Biochemist: The target is a YchJ-like middle NTF2-like domain-containing protein from an unclassified Gordonia, possibly just one domain of it.

Target sequence: MGNVMNTQQTYRCPCTSGLVFDDCCRPILTGHKRAVTAESLVRTRFCAHVVRDYDYLLQTWHPVTRPVTLDLPARRFWYWLDIDAVVGGGPQEDTGSVAYTAYRRDGQEHASISELAHLERYHGWWVYRSGEAMGD

Starting nanobody, numbered sequentially along the chain: QVQLQESGGGLVQAGGSLRLSCAASGSTISDYTLGWYRQAPGKQRELLASIASNLRALYADSVKDRFTISRDNAKNTVYLQINSLKPEDTAVYYCNSRWVTREIRLLDYWGQGTQVTVSS

Modelled complex:
Amino acid sequence: MGNVMNTQQTYRCPCTSGLVFDDCCRPILTGHKRAVTAESLVRTRFCAHVVRDYDYLLQTWHPVTRPVTLDLPARRFWYWLDIDAVVGGGPQEDTGSVAYTAYRRDGQEHASISELAHLERYHGWWVYRSGEAMGD
Amino acid sequence: QVQLQESGGGLVQAGGSLRLSCAASGSTISDYTLGWYRQAPGKQRELLASIASNLRALYADSVKDRFTISRDNAKNTVYLQINSLKPEDTAVYYCNSRWVTREIRLLDYWGQGTQVTVSS
Repeated sequence: MGNVMNTQQTYRCPCTSGLVFDDCCRPILTGHKRAVTAESLVRTRFCAHVVRDYDYLLQTWHPVTRPVTLDLPARRFWYWLDIDAVVGGGPQEDTGSVAYTAYRRDGQEHASISELAHLERYHGWWVYRSGEAMGD
Repeated sequence: QVQLQESGGGLVQAGGSLRLSCAASGSTISDYTLGWYRQAPGKQRELLASIASNLRALYADSVKDRFTISRDNAKNTVYLQINSLKPEDTAVYYCNSRWVTREIRLLDYWGQGTQVTVSS
């Protein structure tokens, strides 16, 4: 029984915004709303990884850079997202960059990835174009 | 549990059109995101189009000029109009319903598929 503690409707968004999921990324994942900013798309794509909605990930990936296949390992659990910096990507802009750190657990092993994501509008919709590792 | 049944497939000449239908039973689909996928032999299943409960449609770039998704919530049915068909469109076409719950889970239901064969 995975969810025996509480049947309340107020689950916090996995994107770690502090908002309730239903008021944050869920409407965007379900197509009721669109991501208005590049940051919002990054947060929603993180939630797609959490629920393993690979179709959403592919649909929000720029066609030029979209992978042929997307691997979502069964033992990988994403549990935290820090948005480190945002440049551009506002509601009236066509490009933006978002630096983020995402934390995961592969079985019992903890790991993180830091990326400078580049996002742009494709036919009016924010999509993920590419990213660069941020080791520093 | 939602059950999905596709229909409208068949054999068609290149340049032709088909209208695929997917009827749902067991639950109303008005709040679900609905999608159409296809799979050719030896290939991975490919998302073609999806339509949200607010009627917003998203298309794979490769098909957006030829394919149109729509839904009729009163008939509990989703449609895919596929025009200007080419032999490379030959595949089994699948209907899908998706629901991301408030409990942060994905519910995912699939039909059995309908064959579309495009002759040259």

What is the site like?

Structural biologist: It is mostly helices and loops. The target offers a nonpolar patch at Tyr11, Pro14 and Phe21, an acidic pair in Asp53 and Asp55, and a surface around Gln59 and the strand residue Trp125. All structures and binding effects here are computed predictions, not measurements.

Biochemist: What happens with R56E in CDR2, plus T101Q and E103L in CDR3?

Structural biologist: Predicted binding is greatly reduced. Originally, binder Arg56 lies against target Trp125, Glu103 touches target Tyr11, and Thr101 grazes target Phe21 and Arg26. The variant has no reliable pose, so no single replacement can be blamed.

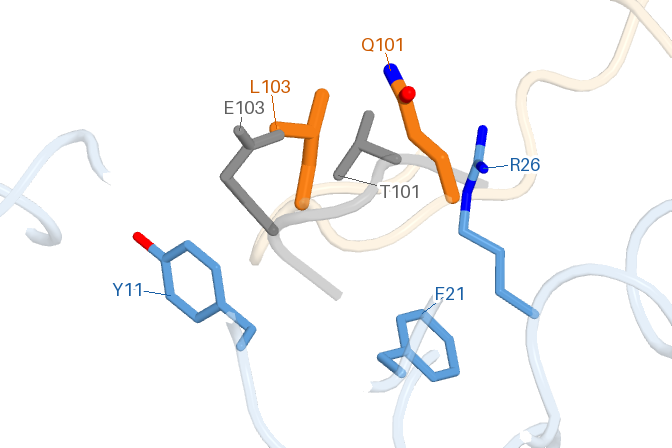
E103L and T101Q overlaid on the earlier pose near target Tyr11, Phe21 and Arg26, with old side chains gray, new ones orange and target residues blue. These views use one predicted model apiece and draw its polar contacts as dashes; the discussion ignores those that don't recur across predictions.

Biochemist: And S50A and R56D in CDR2, with R102Y in CDR3?

Structural biologist: This variant ranks far lower than the start and cannot be placed confidently. It removes the Ser50 hydroxyl that bonds to target Gln59 and the Arg102 charge that pairs with target Asp22. Both variants so far put an acid at 56, which may suit target Trp125 poorly, but neither isolates it.

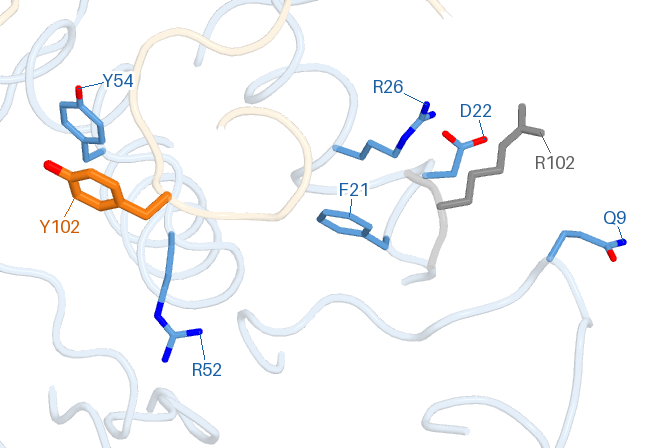
R102Y overlaid on the earlier pose near target Phe21, Asp22 and Arg26.

Biochemist: What about R56F, with E103S and D108R in CDR3?

Structural biologist: Predicted binding is improved, making this the current lead. Phe56 keeps the contact with target Trp125 and adds target Arg34, while Ser103 still touches target Tyr11. Asp108 has no steady partner, whereas Arg108 forms salt bridges with target Asp53 and Asp55. Matching those charges plausibly helps, though the replacements arrive together.

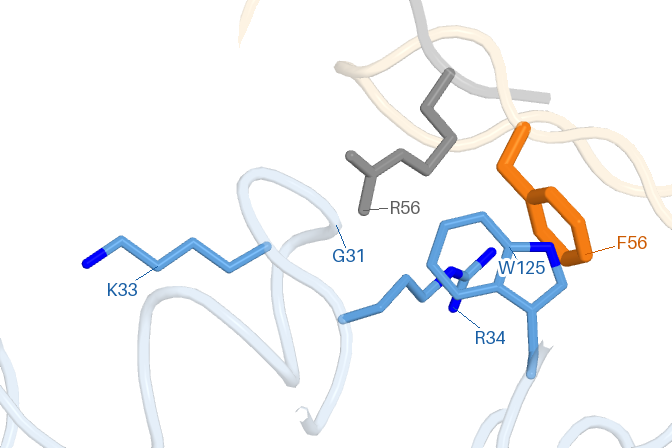
R56F beside target Gly31, Lys33, Arg34 and Trp125.

Biochemist: How does S50N fare on that background?

Structural biologist: It is predicted to be neutral, so Ser50 stays. The serine's hydrogen bond to target Gln59 gives way to glancing contacts with target Asp55 and Gln59, suggesting that the bond contributes little.

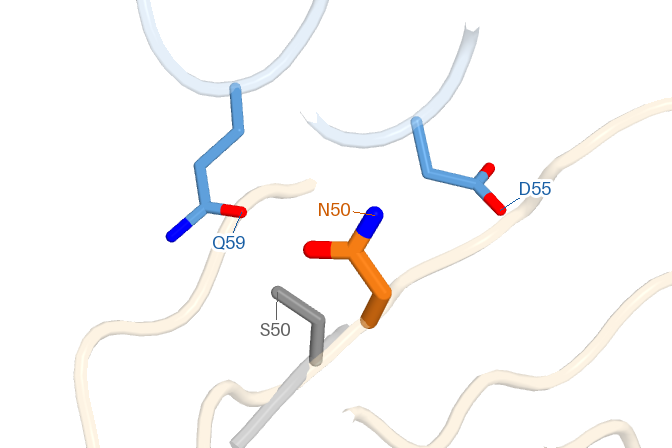
S50N near target Asp55 and Gln59.

Biochemist: And A52S, also in CDR2?

Structural biologist: Predicted binding is essentially unchanged. Alanine and serine both rest against target Gly31, and the added hydroxyl finds no hydrogen-bond partner on the target. Ala52 remains.

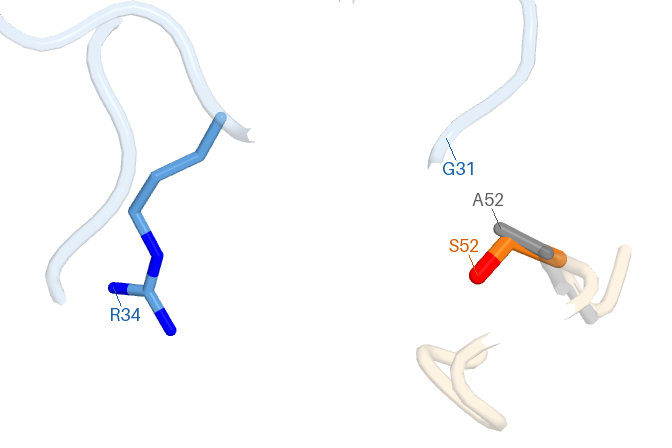
A52S near target Gly31 and Arg34.

Biochemist: Further along CDR2, what does L58Y do?

Structural biologist: It is expected to enhance affinity and joins the current lead. The binder's leucine touches only target Gln59, while tyrosine also reaches the target's Leu58 and Arg66, so the broader ring probably covers this surface better. Elsewhere, binder Asp31 and Ser53 gain hydrogen bonds to target His32 and the Gly31 backbone, respectively. Binder Asn54 meets target Trp125, and Ala52 leaves target Gly31.

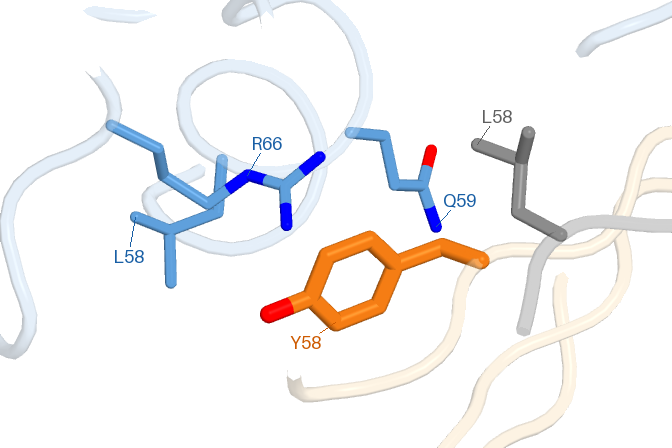
L58Y beside target Leu58, Gln59 and Arg66.

Biochemist: What about T33S in CDR1?

Structural biologist: It is predicted to be beneficial and is carried forward. Thr33 by now only brushes target Thr30 and Gln59, and serine brushes just Thr30, which hardly explains a gain. Dropping the methyl may let neighbors settle: framework Leu47 meets target Tyr54, and the Phe56 backbone hydrogen-bonds to target Gln59 as Ser50 loses its bond there.

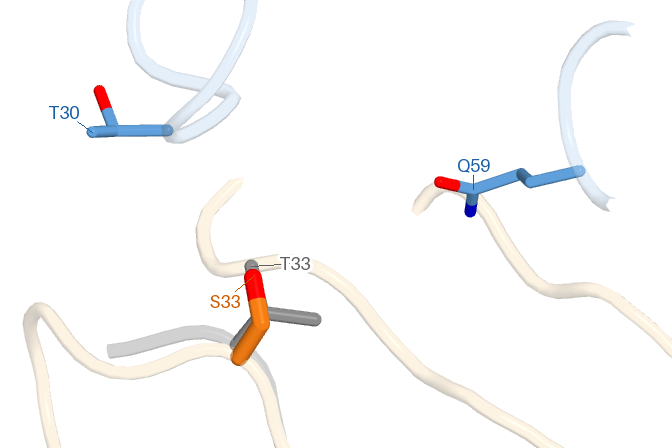
T33S near target Thr30 and Gln59.

Biochemist: Back in CDR2, how does S53N compare?

Structural biologist: It ranks about level with the current lead, which keeps Ser53. The serine now hydrogen-bonds to the backbone of target Thr30, whereas asparagine leans on target Gly31. Binder Asn54 and Phe56 also lose some packing, at no evident cost.

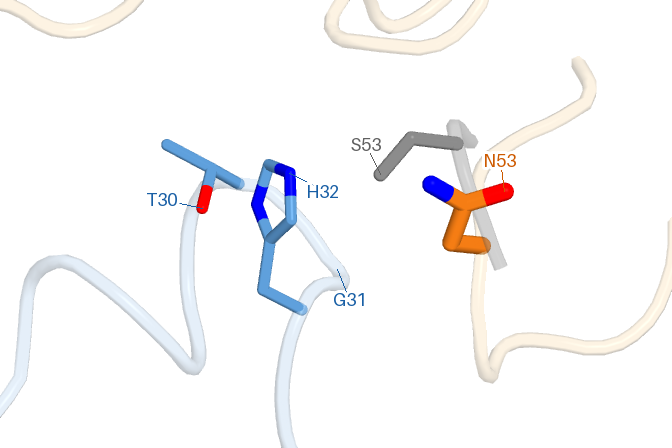
S53N near target Thr30, Gly31 and His32.

Biochemist: Suppose D31T in CDR1 is combined with S50M and F56L.

Structural biologist: The combination is predicted to be harmful and is dropped. Thr31 loses the aspartate's hydrogen bond to target His32. Leu56 keeps target Trp125 but exchanges Gln59 for Tyr122 and His123. Met50 fills in against target Asp55 and Gln59, while binder Leu47 loses target Tyr54 and Asp55. Binder Asn54 gains contacts as Ser53 loses its bond. The cost cannot be assigned to one replacement.

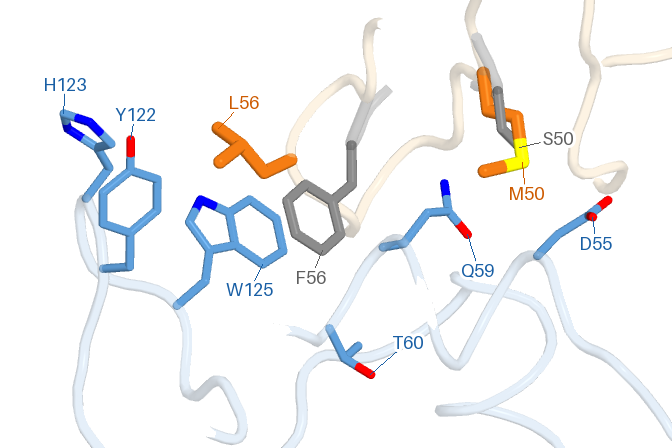
F56L and S50M with target Asp55, Gln59, Tyr122, His123 and Trp125.

Biochemist: What of R102L, I104L and L106I, all in CDR3?

Structural biologist: Together they are expected to reduce affinity sharply. Leu102 still lies against target Asp22 and Arg26 but cannot form the salt bridge to Asp22. Leu104 touches the same nonpolar patch as isoleucine, and Ile106 keeps target Asp53 but loses Val51. Either loss could matter, as could the altered branching, so the lead keeps its own residues.

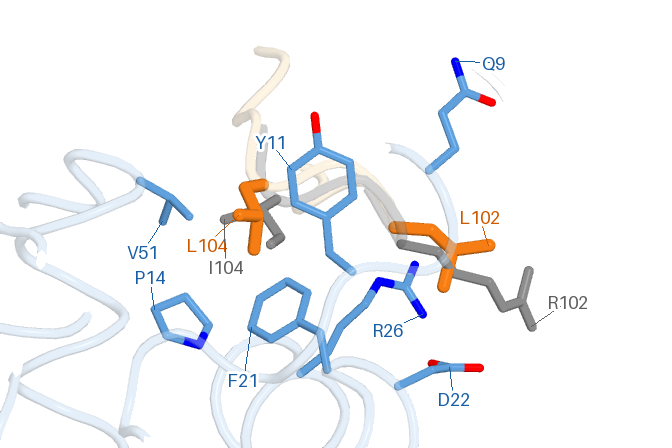
I104L and R102L with target Tyr11, Pro14, Phe21, Asp22 and Arg26.

Biochemist: And S50H alone?

Structural biologist: It is predicted to be strongly deleterious, so serine stays. Ser50 skims target Asp55, and histidine merely skims target Gln59. Meanwhile binder Leu47 loses target Tyr54 and Asp55, and Asn54 loses target Gly31. Since asparagine is tolerated and Leu47 also pulls away in the Met50 variant, I infer that bulkier side chains disturb the surrounding fit.

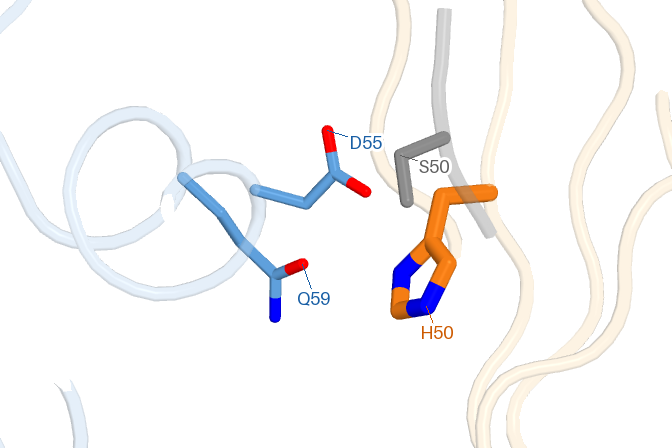
S50H near target Asp55 and Gln59.

Biochemist: What does R108D, restoring the starting residue, do?

Structural biologist: It ranks far lower, and Arg108 is retained. The salt bridge to target Asp55 disappears, and aspartate finds no lasting contact. Binder Ser50 regains its hydrogen bond, but Asp31 and Phe56 lose theirs and Leu47 leaves target Tyr54. This isolates position 108 and suggests that the acidic pair favors a positive partner over another acid.

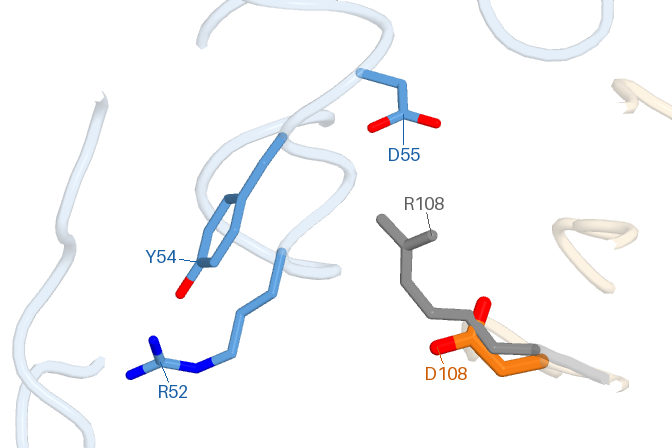
R108D near target Arg52, Tyr54 and Asp55.

Biochemist: How about R102H?

Structural biologist: It is predicted to be harmless, with no gain, so Arg102 remains. Arginine pairs with target Asp22 but sits near the like charge of target Arg26. Histidine touches both and hydrogen-bonds to Asp22. A polar bond may therefore suffice, something the Leu102 side chain cannot offer.

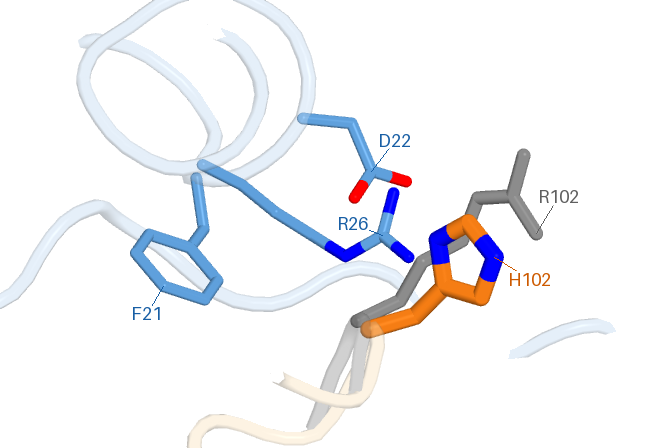
R102H beside target Phe21, Asp22 and Arg26.

Biochemist: And I104V?

Structural biologist: Predicted binding is about unchanged, and Ile104 stays. The shorter valine gives up target Tyr11 but holds Pro14 and Phe21, which seem to be enough.

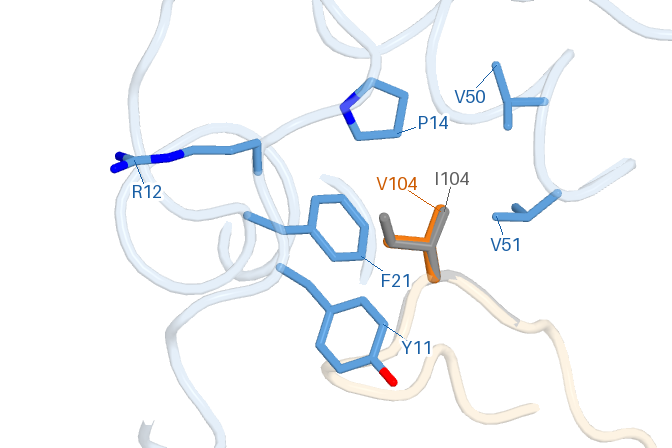
I104V near target Tyr11, Pro14 and Phe21.

Biochemist: What happens with F56Y?

Structural biologist: Predicted binding is reduced, so Phe56 is kept. Both rings lie against target Trp125. Phenylalanine also packs against target Gln59 and bonds to it through the binder's backbone, whereas tyrosine bonds to the backbone of Gln59 and loses that packing. Binder Asp31 also leaves target His32. Accommodating the hydroxyl may shift the binder unfavorably.

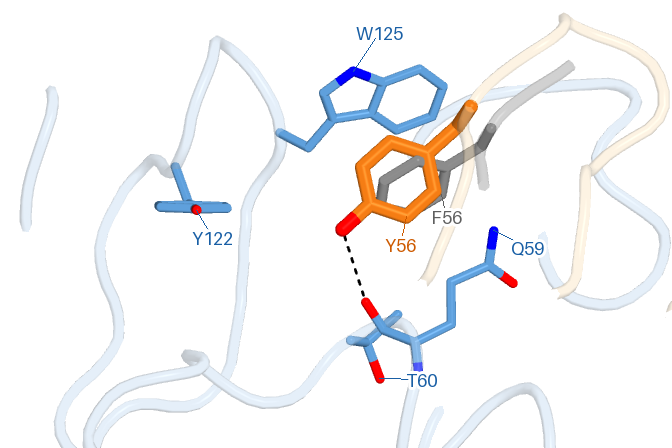
F56Y with target Gln59, Thr60, Tyr122 and Trp125.

Biochemist: Which design comes out best overall?

Structural biologist: The one carrying T33S, R56F, L58Y, E103S and D108R. It ranks far higher than the start, with a confidently predicted interface.

Its sequence is: QVQLQESGGGLVQAGGSLRLSCAASGSTISDYSLGWYRQAPGKQRELLASIASNLFAYYADSVKDRFTISRDNAKNTVYLQINSLKPEDTAVYYCNSRWVTRSIRLLRYWGQGTQVTVSS

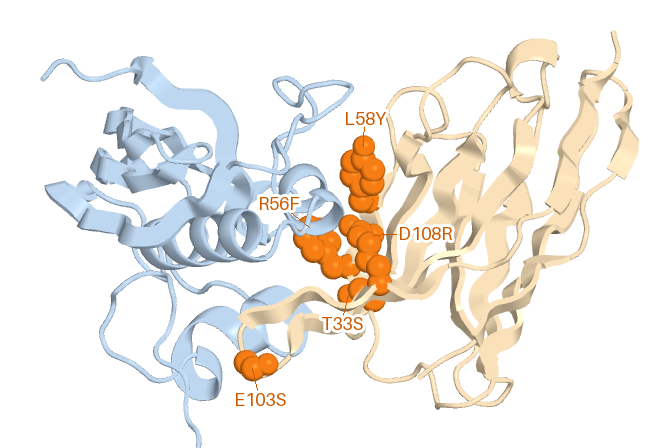
The whole final complex, with the target pale blue, the binder pale orange and side chains that differ from the start as orange spheres.

Biochemist: So what does this target want from a binder?

Structural biologist: The predictions favor positive charge facing target Asp53 and Asp55, supplied by binder Arg108 alongside Arg98, which is never varied. They favor aromatic rings in CDR2: Tyr58 against target Leu58, Gln59 and Arg66, and Phe56 against target Gln59 and Trp125. Small serines suit binder positions 33 and 50. In CDR3, isoleucine or valine at 104 covers target Pro14 and Phe21, while arginine or histidine at 102 bonds to target Asp22.

They disfavor aspartate at binder position 108, histidine at 50 and tyrosine at 56. Acids at 56, and leucine or tyrosine at 102, also look risky, though that evidence comes only from combined replacements.